Side-chain recognition between a minibinder and a Bradyrhizobium DUF2272 protein

The surface that the binder covers is a patch of loops and helical segments, mixing nonpolar side chains, polar groups and exposed backbone. It belongs to a DUF2272 domain-containing protein from an unclassified Bradyrhizobium, and the sequence shown may be just one domain of that protein. A 64-residue minibinder meets it with its first strand and its helix.

Target sequence: MAGPTLFKTQFVQLARQESEALSGRCRGDQELEIRIESYGRSIGITDIASFQQHYSAVFISWCMRTAGASEAEFPTALSHSKYAQFAVQNADAEQGAFQARRIEAYAPQLGDILHVNRNNGKVTFDRILAGSYFSESGIVIDIVPRKALIVMGNQEPCGNVGTEELALADSGLLIQRGRNPLIAVIEVLK

Starting binder sequence: MEVEVRIKIKGKMQKVVAKVKEGYLVITIGDEEKREMMIPLKKDEEPEEISEKMLEILDKLLKQ

The predicted pose of the binder on its target:
């Protein structure tokens, strides 16, 4: 196991820094709103009246772009399902810097992206390519015994950028959950 | 649900309004000369599904 790449180091550091600055700030907070607008500007979207409700995919996209991934490597998206579909297609072709893995077969590593259901969704890995779906994603910023820490935008209840813990088995594999099941790990190979 | 944003479309920032009206997801693009797209919705379509259709269209507009 090699240490993290420069890309993964920067990607993780960006996510960690945003979480540290914003975990205590809810929607409506001036600094959070300024940051959300900045994430949107990075991919060509502004005037955030309705953007604010669904900014977490834009947050991931901003982290990717700012850490140095090109549009060709990781297409930025307003929906988590779009880049997850891209990651499955990459994995099927055994190509690309971002490839989707089944949670049962791949232990997450630093800088990977956890792709999960939200709002009682039931999407499974085998359904990712079937069409667009509501979902969520987070960036793995730490792995300790039995836990992975991820950073997500638009966390419940107040819409902050912050951390969430996910349970790991002794093997390092993610432990599936009943509500909002885990869908995939997007392995970052960059 | 109603979304209003400005999106860069072919290098120009355009106002885009998306809302649900009478069984359609209606996307309005532009300030002065407006262009509309109307996408039929299923009778029992969940709010999350409608939101994802909206985001998919906005994403396509961003990529033009």
């Amino acid at each position: 196991m090699a240490g993290p790449t420069l890309f993964k180091t920067q990607f993780v550091q960006l996510a960690r820094q945003e979480s540290e600055a914003l975990s205590g700030r809810c929607r409506g907070d001036q600094e959070l709103e300024i940051r959300i607008e900045s994430y949107g500007r990075s991919i060509g979207i502004t005037d955030i009246a309705s953007f604010q409700q669904h900014y977490s995919a834009v947050f991931i996209s901003w982290c990717m772009r700012t850490a140095g991934a090109s549009e060709a490597e990781f297409p930025t998206a307003l929906s988590h399902s779009k880049y997850a579909q891209f990651a499955v297609q990459n994995a099927d072709a055994e190509q690309g810097a971002f490839q989707a893995r089944r949670i049962e077969a791949y232990a997450p590593q630093l800088g990977d992206i956890l792709h999960v259901n939200r709002n009682n969704g039931k999407v499974t890995f085998d359904r990712i390519l079937a069409g667009s779906y509501f979902s969520e994603s987070g960036i793995v910023i730490d792995i300790v015994p039995r836990k992975a820490l991820i950073v997500m935008g638009n966390q419940e209840p107040c819409g902050n950028v912050g951390t969430e813990e996910l349970a790991l088995a002794d093997s390092g594999l993610l432990i599936q959950r009943g509500r909002n099941p885990l869908i995939a790990v997007i392995e970052v190979l960059k | 649900m109603e979304v209003e944003v400005r999106i860069k479309i072919k290098g120009k920032m355009q106002k885009v309004v998306a809302k649900v009206k009478e069984g359609y997801l209606v996307i309005t693009i532009g300030d002065e000369e407006k262009r509309e797209m109307m996408i039929p919705l299923k009778k029992d379509e969940e709010p999350e599904e409608i939101s994802e259709k909206m985001l998919e269209i906005l994403d396509k507009l961003l990529k033009q």

All the complexes are computer models, and every binding outcome is a prediction drawn from them, not a measurement. Each trial makes an edit to the working design, the best binder up to that point.

Trial 1 makes the edit p.Glu52Asp in the binder's helix, where Glu52 hydrogen-bonds to target Ser79 and lies against target Tyr133 and Phe134. The Asp form is predicted to perform far worse than the working design, and no reliable pose emerges. Since the charge is unchanged, reach is the likely problem: one methylene shorter, Asp may be unable to span the aromatic rings and meet the serine.

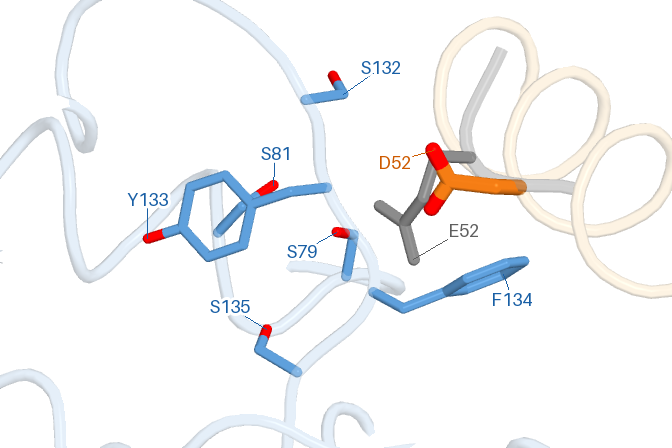
The p.Glu52Asp site with target Ser79, Tyr133 and Phe134, showing the old side chain in gray, the new one in orange and the target's residues in blue. Throughout, dashed lines are the polar contacts of just the one model drawn; the text counts only contacts that most of the models share.

Trial 2, p.Ile7Pro, alters a residue of the binder's first strand that rests on target Ile45. When the proline is introduced, predicted binding is greatly weakened, and the complex cannot be modelled with confidence. Proline lacks an amide hydrogen and constrains the backbone, so it probably distorts the strand just where binder Arg6 and Lys8 pair with the target's main chain.

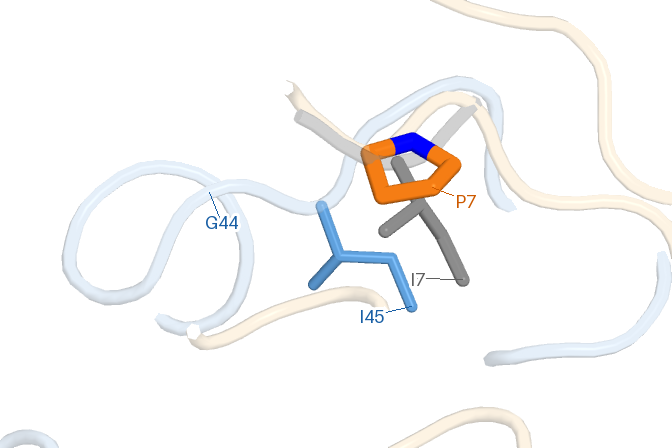
The p.Ile7Pro variant laid onto the earlier pose, beside target Gly44 and Ile45.

Trial 3 tests p.Leu55His at a helix position where the binder's leucine nestles against target His54, Leu78 and Ser79. With the working design as the baseline, the edit sharply lowers predicted affinity, leaving no trustworthy pose. A polar imidazole may be costly to bury where a hydrocarbon sat.

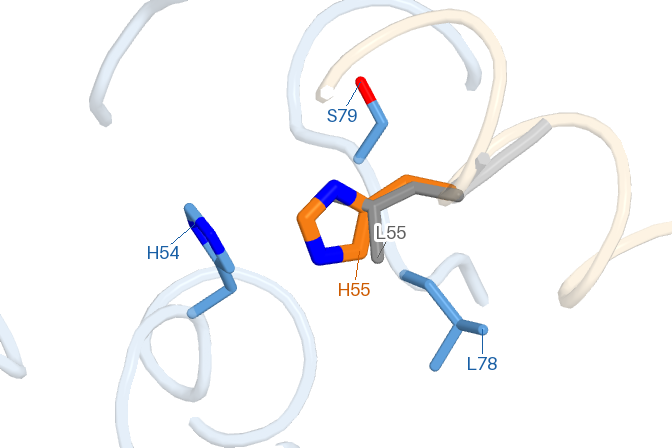
The p.Leu55His variant laid onto the earlier pose, with target His54, Leu78 and Ser79.

Trial 4, p.Leu55Arg, replaces the same leucine, still in contact with target His54, Leu78 and Ser79. The Arg form performs far worse than the working design in the prediction, and its placement is also uncertain. A long, charged side chain would presumably have to give up water here with no acidic partner in return.

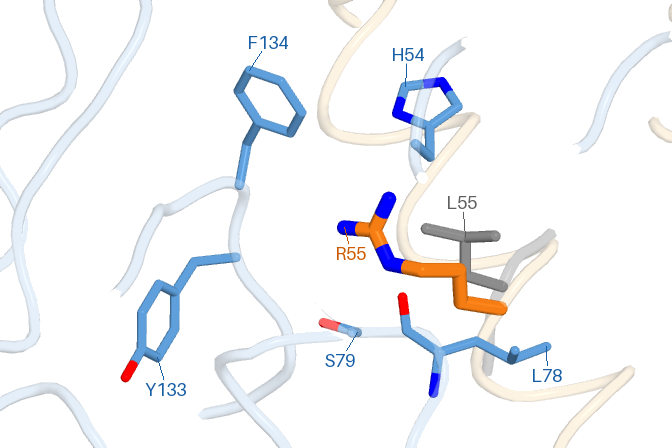
The p.Leu55Arg variant laid onto the earlier pose, with target His54, Leu78, Ser79, Tyr133 and Phe134.

Trial 5 brings p.Ser51Trp to the binder's helix, where the small serine hydrogen-bonds to target His54. With tryptophan in place, modelled binding is improved. The hydrogen bond gives way to packing of the indole against His54, and the broader contact probably more than repays the loss. The edit is carried forward.

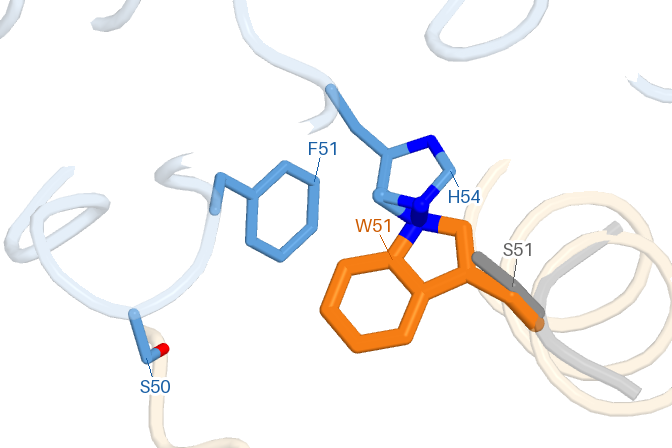
The p.Ser51Trp site with target Ser50, Phe51 and His54.

Trial 6 is p.Lys63Arg, near the end of the binder's helix, where Lys63 forms a salt bridge with target Glu71 and a hydrogen bond to the backbone of target Thr76. Relative to the working design, the edit lowers predicted affinity. Arginine keeps both interactions, and binder Glu56 gains contact with target Ser132, so the contacts do not explain the decline.

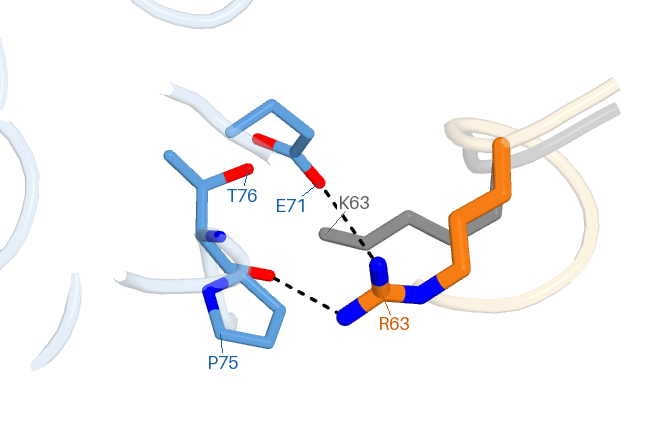
The p.Lys63Arg site with target Glu71, Pro75 and Thr76.

Trial 7, p.Leu58Pro, changes a binder helix residue that leans on target Phe51 and Leu78. The Pro form is predicted to perform worse than the working design. It loses Phe51 and only grazes Leu78. New contacts elsewhere, including a salt bridge from binder Arg6 to target Asp47, evidently fail to offset the lost packing and the strain that proline likely puts on a helix.

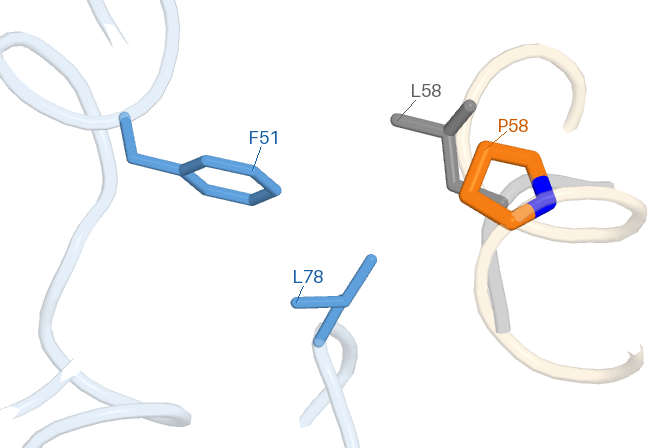
The p.Leu58Pro site with target Phe51 and Leu78.

Trial 8 makes the edit p.Asp59Arg. In the binder's helix, Asp59 sits against target Ala77 and Leu78 and hydrogen-bonds to the Leu78 backbone. When arginine is introduced, computed binding is much weakened and no dependable pose is found. A compact acceptor suits an exposed backbone amide, whereas arginine is a bulky donor, which may account for the result.

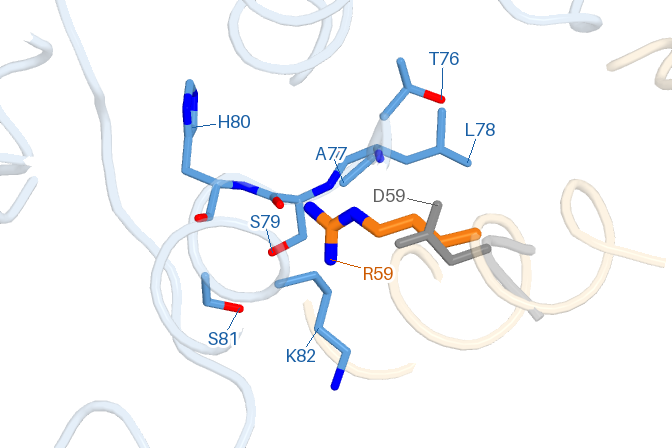
The p.Asp59Arg variant laid onto the earlier pose, along target residues Thr76 to Lys82.

Trial 9, p.Glu56Asp, shortens an acidic side chain on the binder's helix that lies against target Lys82 and forms a salt bridge with it. Against the baseline of the working design, the edit raises predicted affinity. Aspartate keeps the salt bridge without the packing. The contacts offer no clear reason for a gain, though a less flexible side chain may be cheaper to hold in place. Asp56 joins Trp51 in the working design.

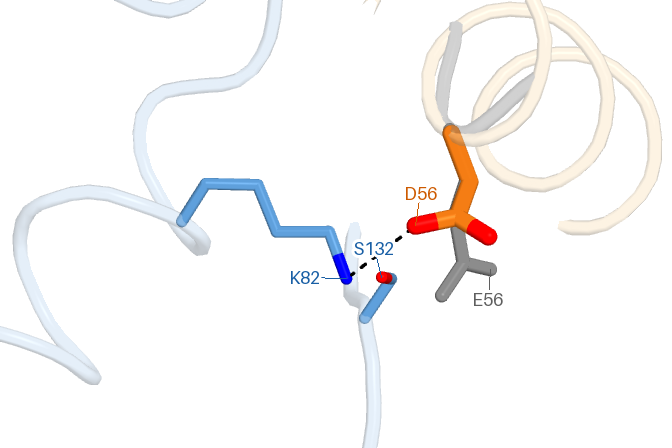
The p.Glu56Asp site with target Lys82 and Ser132.

Trial 10 tests p.Leu55Phe, with the binder's leucine now touching target Phe51, Leu78 and Ser79. The Phe form is predicted to perform better than the working design. Its ring meets target Phe51, His54 and Leu78. Binder Trp51 gains a hydrogen bond to His54 and binder Asp59 settles against target Ala77 and Leu78, while binder Met13 and Trp51 lose touch with target Thr46 and Phe134, respectively. A larger nonpolar ring probably fills this partly aromatic site more fully. The edit is kept.

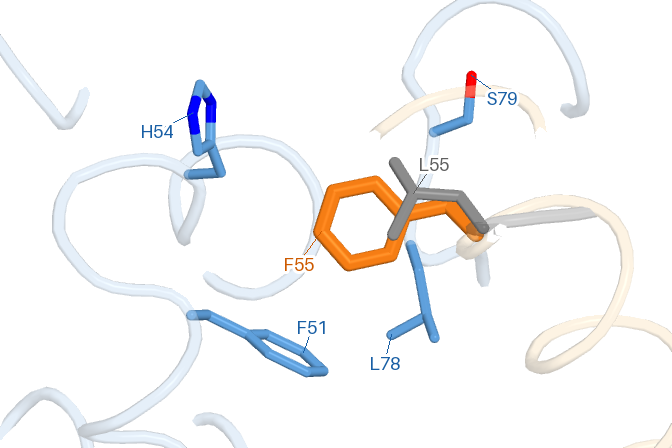
The p.Leu55Phe site with target Phe51, His54, Leu78 and Ser79.

Trial 11, p.Val3Leu, enlarges a residue early in the binder's first strand that touches target Phe51. Once leucine is introduced, predicted binding is greatly weakened. Leu3 still reaches Phe51, but binder Trp51 no longer does. The longer side chain may crowd the packing around that ring, and it also lacks the beta branch that suits valine to a strand.

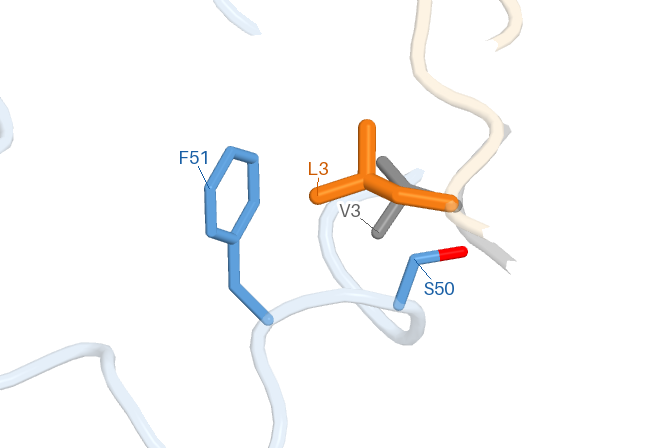
The p.Val3Leu site with target Ser50 and Phe51.

Trial 12 applies p.Leu58Glu to the binder leucine that rests against target Phe51 and Leu78. Compared with the working design, the edit steeply lowers computed affinity, and the binder has no well-defined placement. A carboxylate between nonpolar partners is probably expensive to bury. Together with the proline result, this suggests a need for substantial hydrophobic contact here.

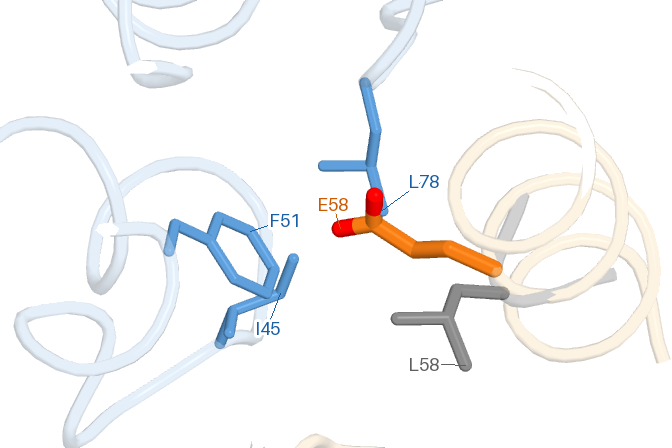
The p.Leu58Glu variant laid onto the earlier pose, with target Ile45, Phe51 and Leu78.

Trial 13, p.Glu48Arg, reverses a charge early in the binder's helix, where Glu48 hydrogen-bonds to target Asn119 and touches both it and target Phe134. The Arg form is predicted to perform far worse than the working design. It retains only Phe134. Binder Trp51 also loses its hydrogen bond to target His54, and distant binder Lys63 lets go of target Glu71 and Thr76, suggesting that the whole helix shifts.

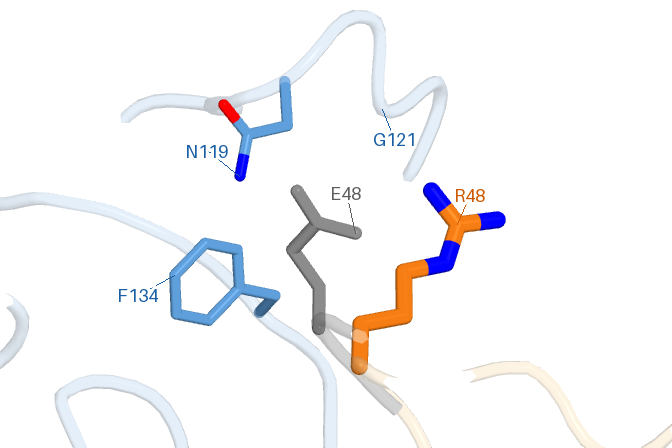
The p.Glu48Arg site with target Asn119, Gly121 and Phe134.

Trial 14 is p.Asp59Ile, replacing the binder aspartate that touches target Ala77 and bonds to the backbone of target Leu78. With isoleucine there, modelled binding is much weakened, and no pose is credible. Like arginine, isoleucine cannot accept a hydrogen bond with its side chain, so the loss of that backbone link is a plausible common cause.

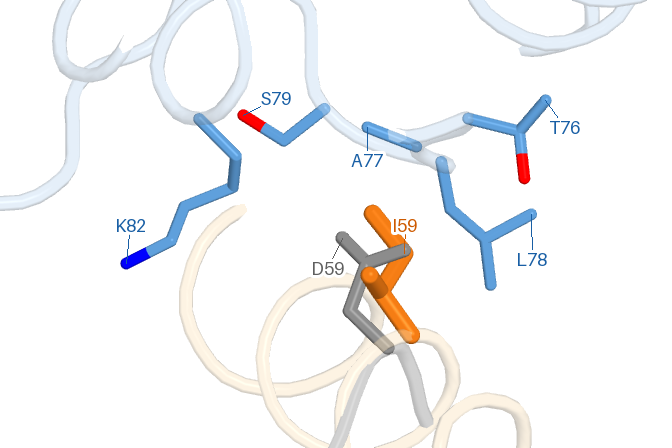
The p.Asp59Ile variant laid onto the earlier pose, with target Thr76, Ala77, Leu78, Ser79 and Lys82.

Trial 15, p.Val3Ser, puts a small polar residue where the binder's valine touches target Phe51. Taking the working design as the baseline, the edit lowers predicted affinity. Serine still contacts Phe51, but binder Phe55 parts from that ring, binder Val5 from target Ile45, and binder Trp51 loses its hydrogen bond to target His54. With both a larger and a smaller replacement faring worse, valine's shape seems to help organize its neighbours.

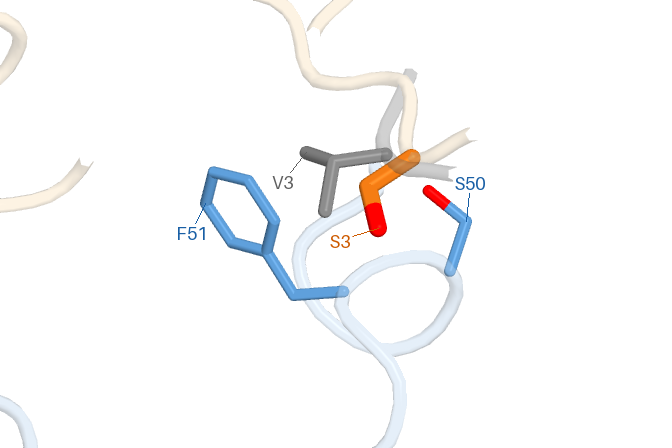
The p.Val3Ser site with target Ser50 and Phe51.

Trial 16 makes the edit p.Phe55His, exchanging the binder ring that meets target Phe51, His54 and Leu78. The His form performs far worse than the working design in the prediction. Histidine touches Leu78 and hydrogen-bonds to its backbone, but abandons Phe51 and His54. Binder Trp51 and Leu58 also lose Phe51, and binder Glu4 loses its backbone hydrogen bond to target Ser50. As in trial 3, a ring alone appears insufficient without nonpolar character.

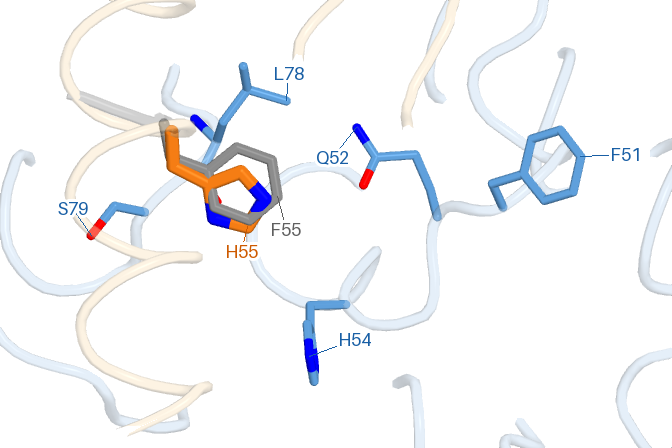
The p.Phe55His site with target Phe51, Gln52, His54, Leu78 and Ser79.

Trial 17, p.Leu62His, alters a residue late in the binder's helix that fits against target Gly44, Ile45 and Leu78. When histidine is introduced, predicted binding is greatly weakened. It keeps Ile45 and hydrogen-bonds to the backbone of target Ile43, but loses Gly44 and Leu78, while binder Val5 slips off Ile45. Binder Glu52 gains a hydrogen bond to target Ser81, yet the new polar links seem a poor exchange for nonpolar packing.

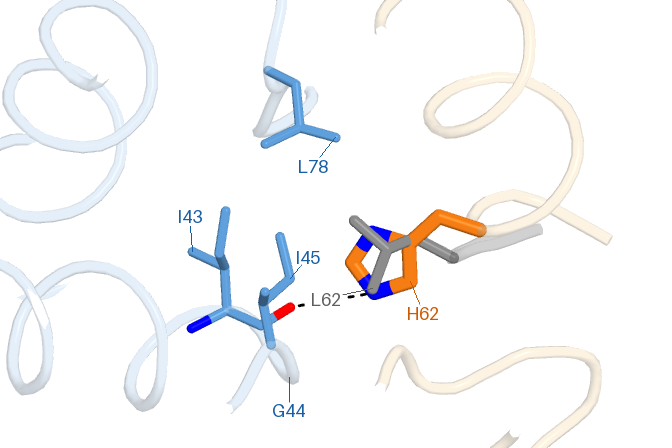
The p.Leu62His site with target Ile43, Gly44, Ile45 and Leu78.

Trial 18 tests p.Arg6Asn in the binder's first strand, where Arg6 pairs backbone to backbone with target Thr46. The edit keeps predicted affinity at about the baseline of the working design. Asparagine preserves the pairing and adds hydrogen bonds to target Thr46 and Asp47, but binder Val5 and Ile7 lose contact with target Ile45. Gains and losses may cancel, and the working design keeps its arginine.

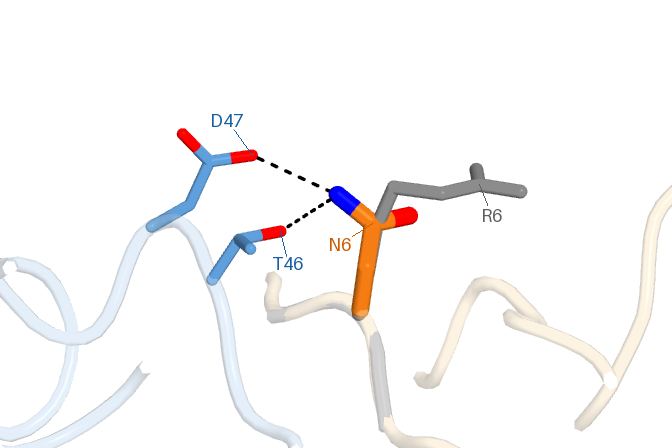
The p.Arg6Asn site with target Thr46 and Asp47.

The best design overall is p.Ser51Trp+p.Leu55Phe+p.Glu56Asp. It is predicted to bind far better than the starting design, and its interface is modelled with confidence.

Final binder sequence: MEVEVRIKIKGKMQKVVAKVKEGYLVITIGDEEKREMMIPLKKDEEPEEIWEKMFDILDKLLKQ

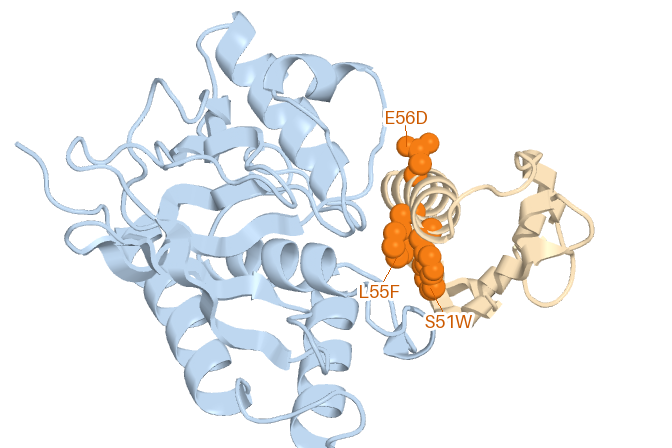
The whole final complex, with the target in pale blue, the binder in pale orange and the side chains changed by p.Ser51Trp+p.Leu55Phe+p.Glu56Asp as orange spheres.

For this target, the predictions favor a nonpolar centre over target Ile45, Phe51, His54 and Leu78. The binder's helix supplies it with large aromatic residues, Trp51 and Phe55, followed by Leu58 and Leu62. Its strand adds a compact Val3, along with Val5 and Ile7, and makes backbone hydrogen bonds to target Gly44, Thr46 and Ser50. Binder position 6, which pairs through its main chain, accepts either Arg or Asn.

Around that centre, the predictions favor polar side chains of particular length and charge. On the binder, these are Glu48 for target Asn119, the long Glu52 for target Ser79, Tyr133 and Phe134, the short Asp56 for target Lys82, Asp59 for the backbone of target Leu78, and Lys63 in preference to Arg for target Glu71. They disfavor polar or charged replacements at binder positions 55, 58 and 62, proline at 7 or 58, resizing Val3, and giving up the acids at 48 and 59. In these models, a new hydrogen bond does not make up for disrupting the nonpolar centre.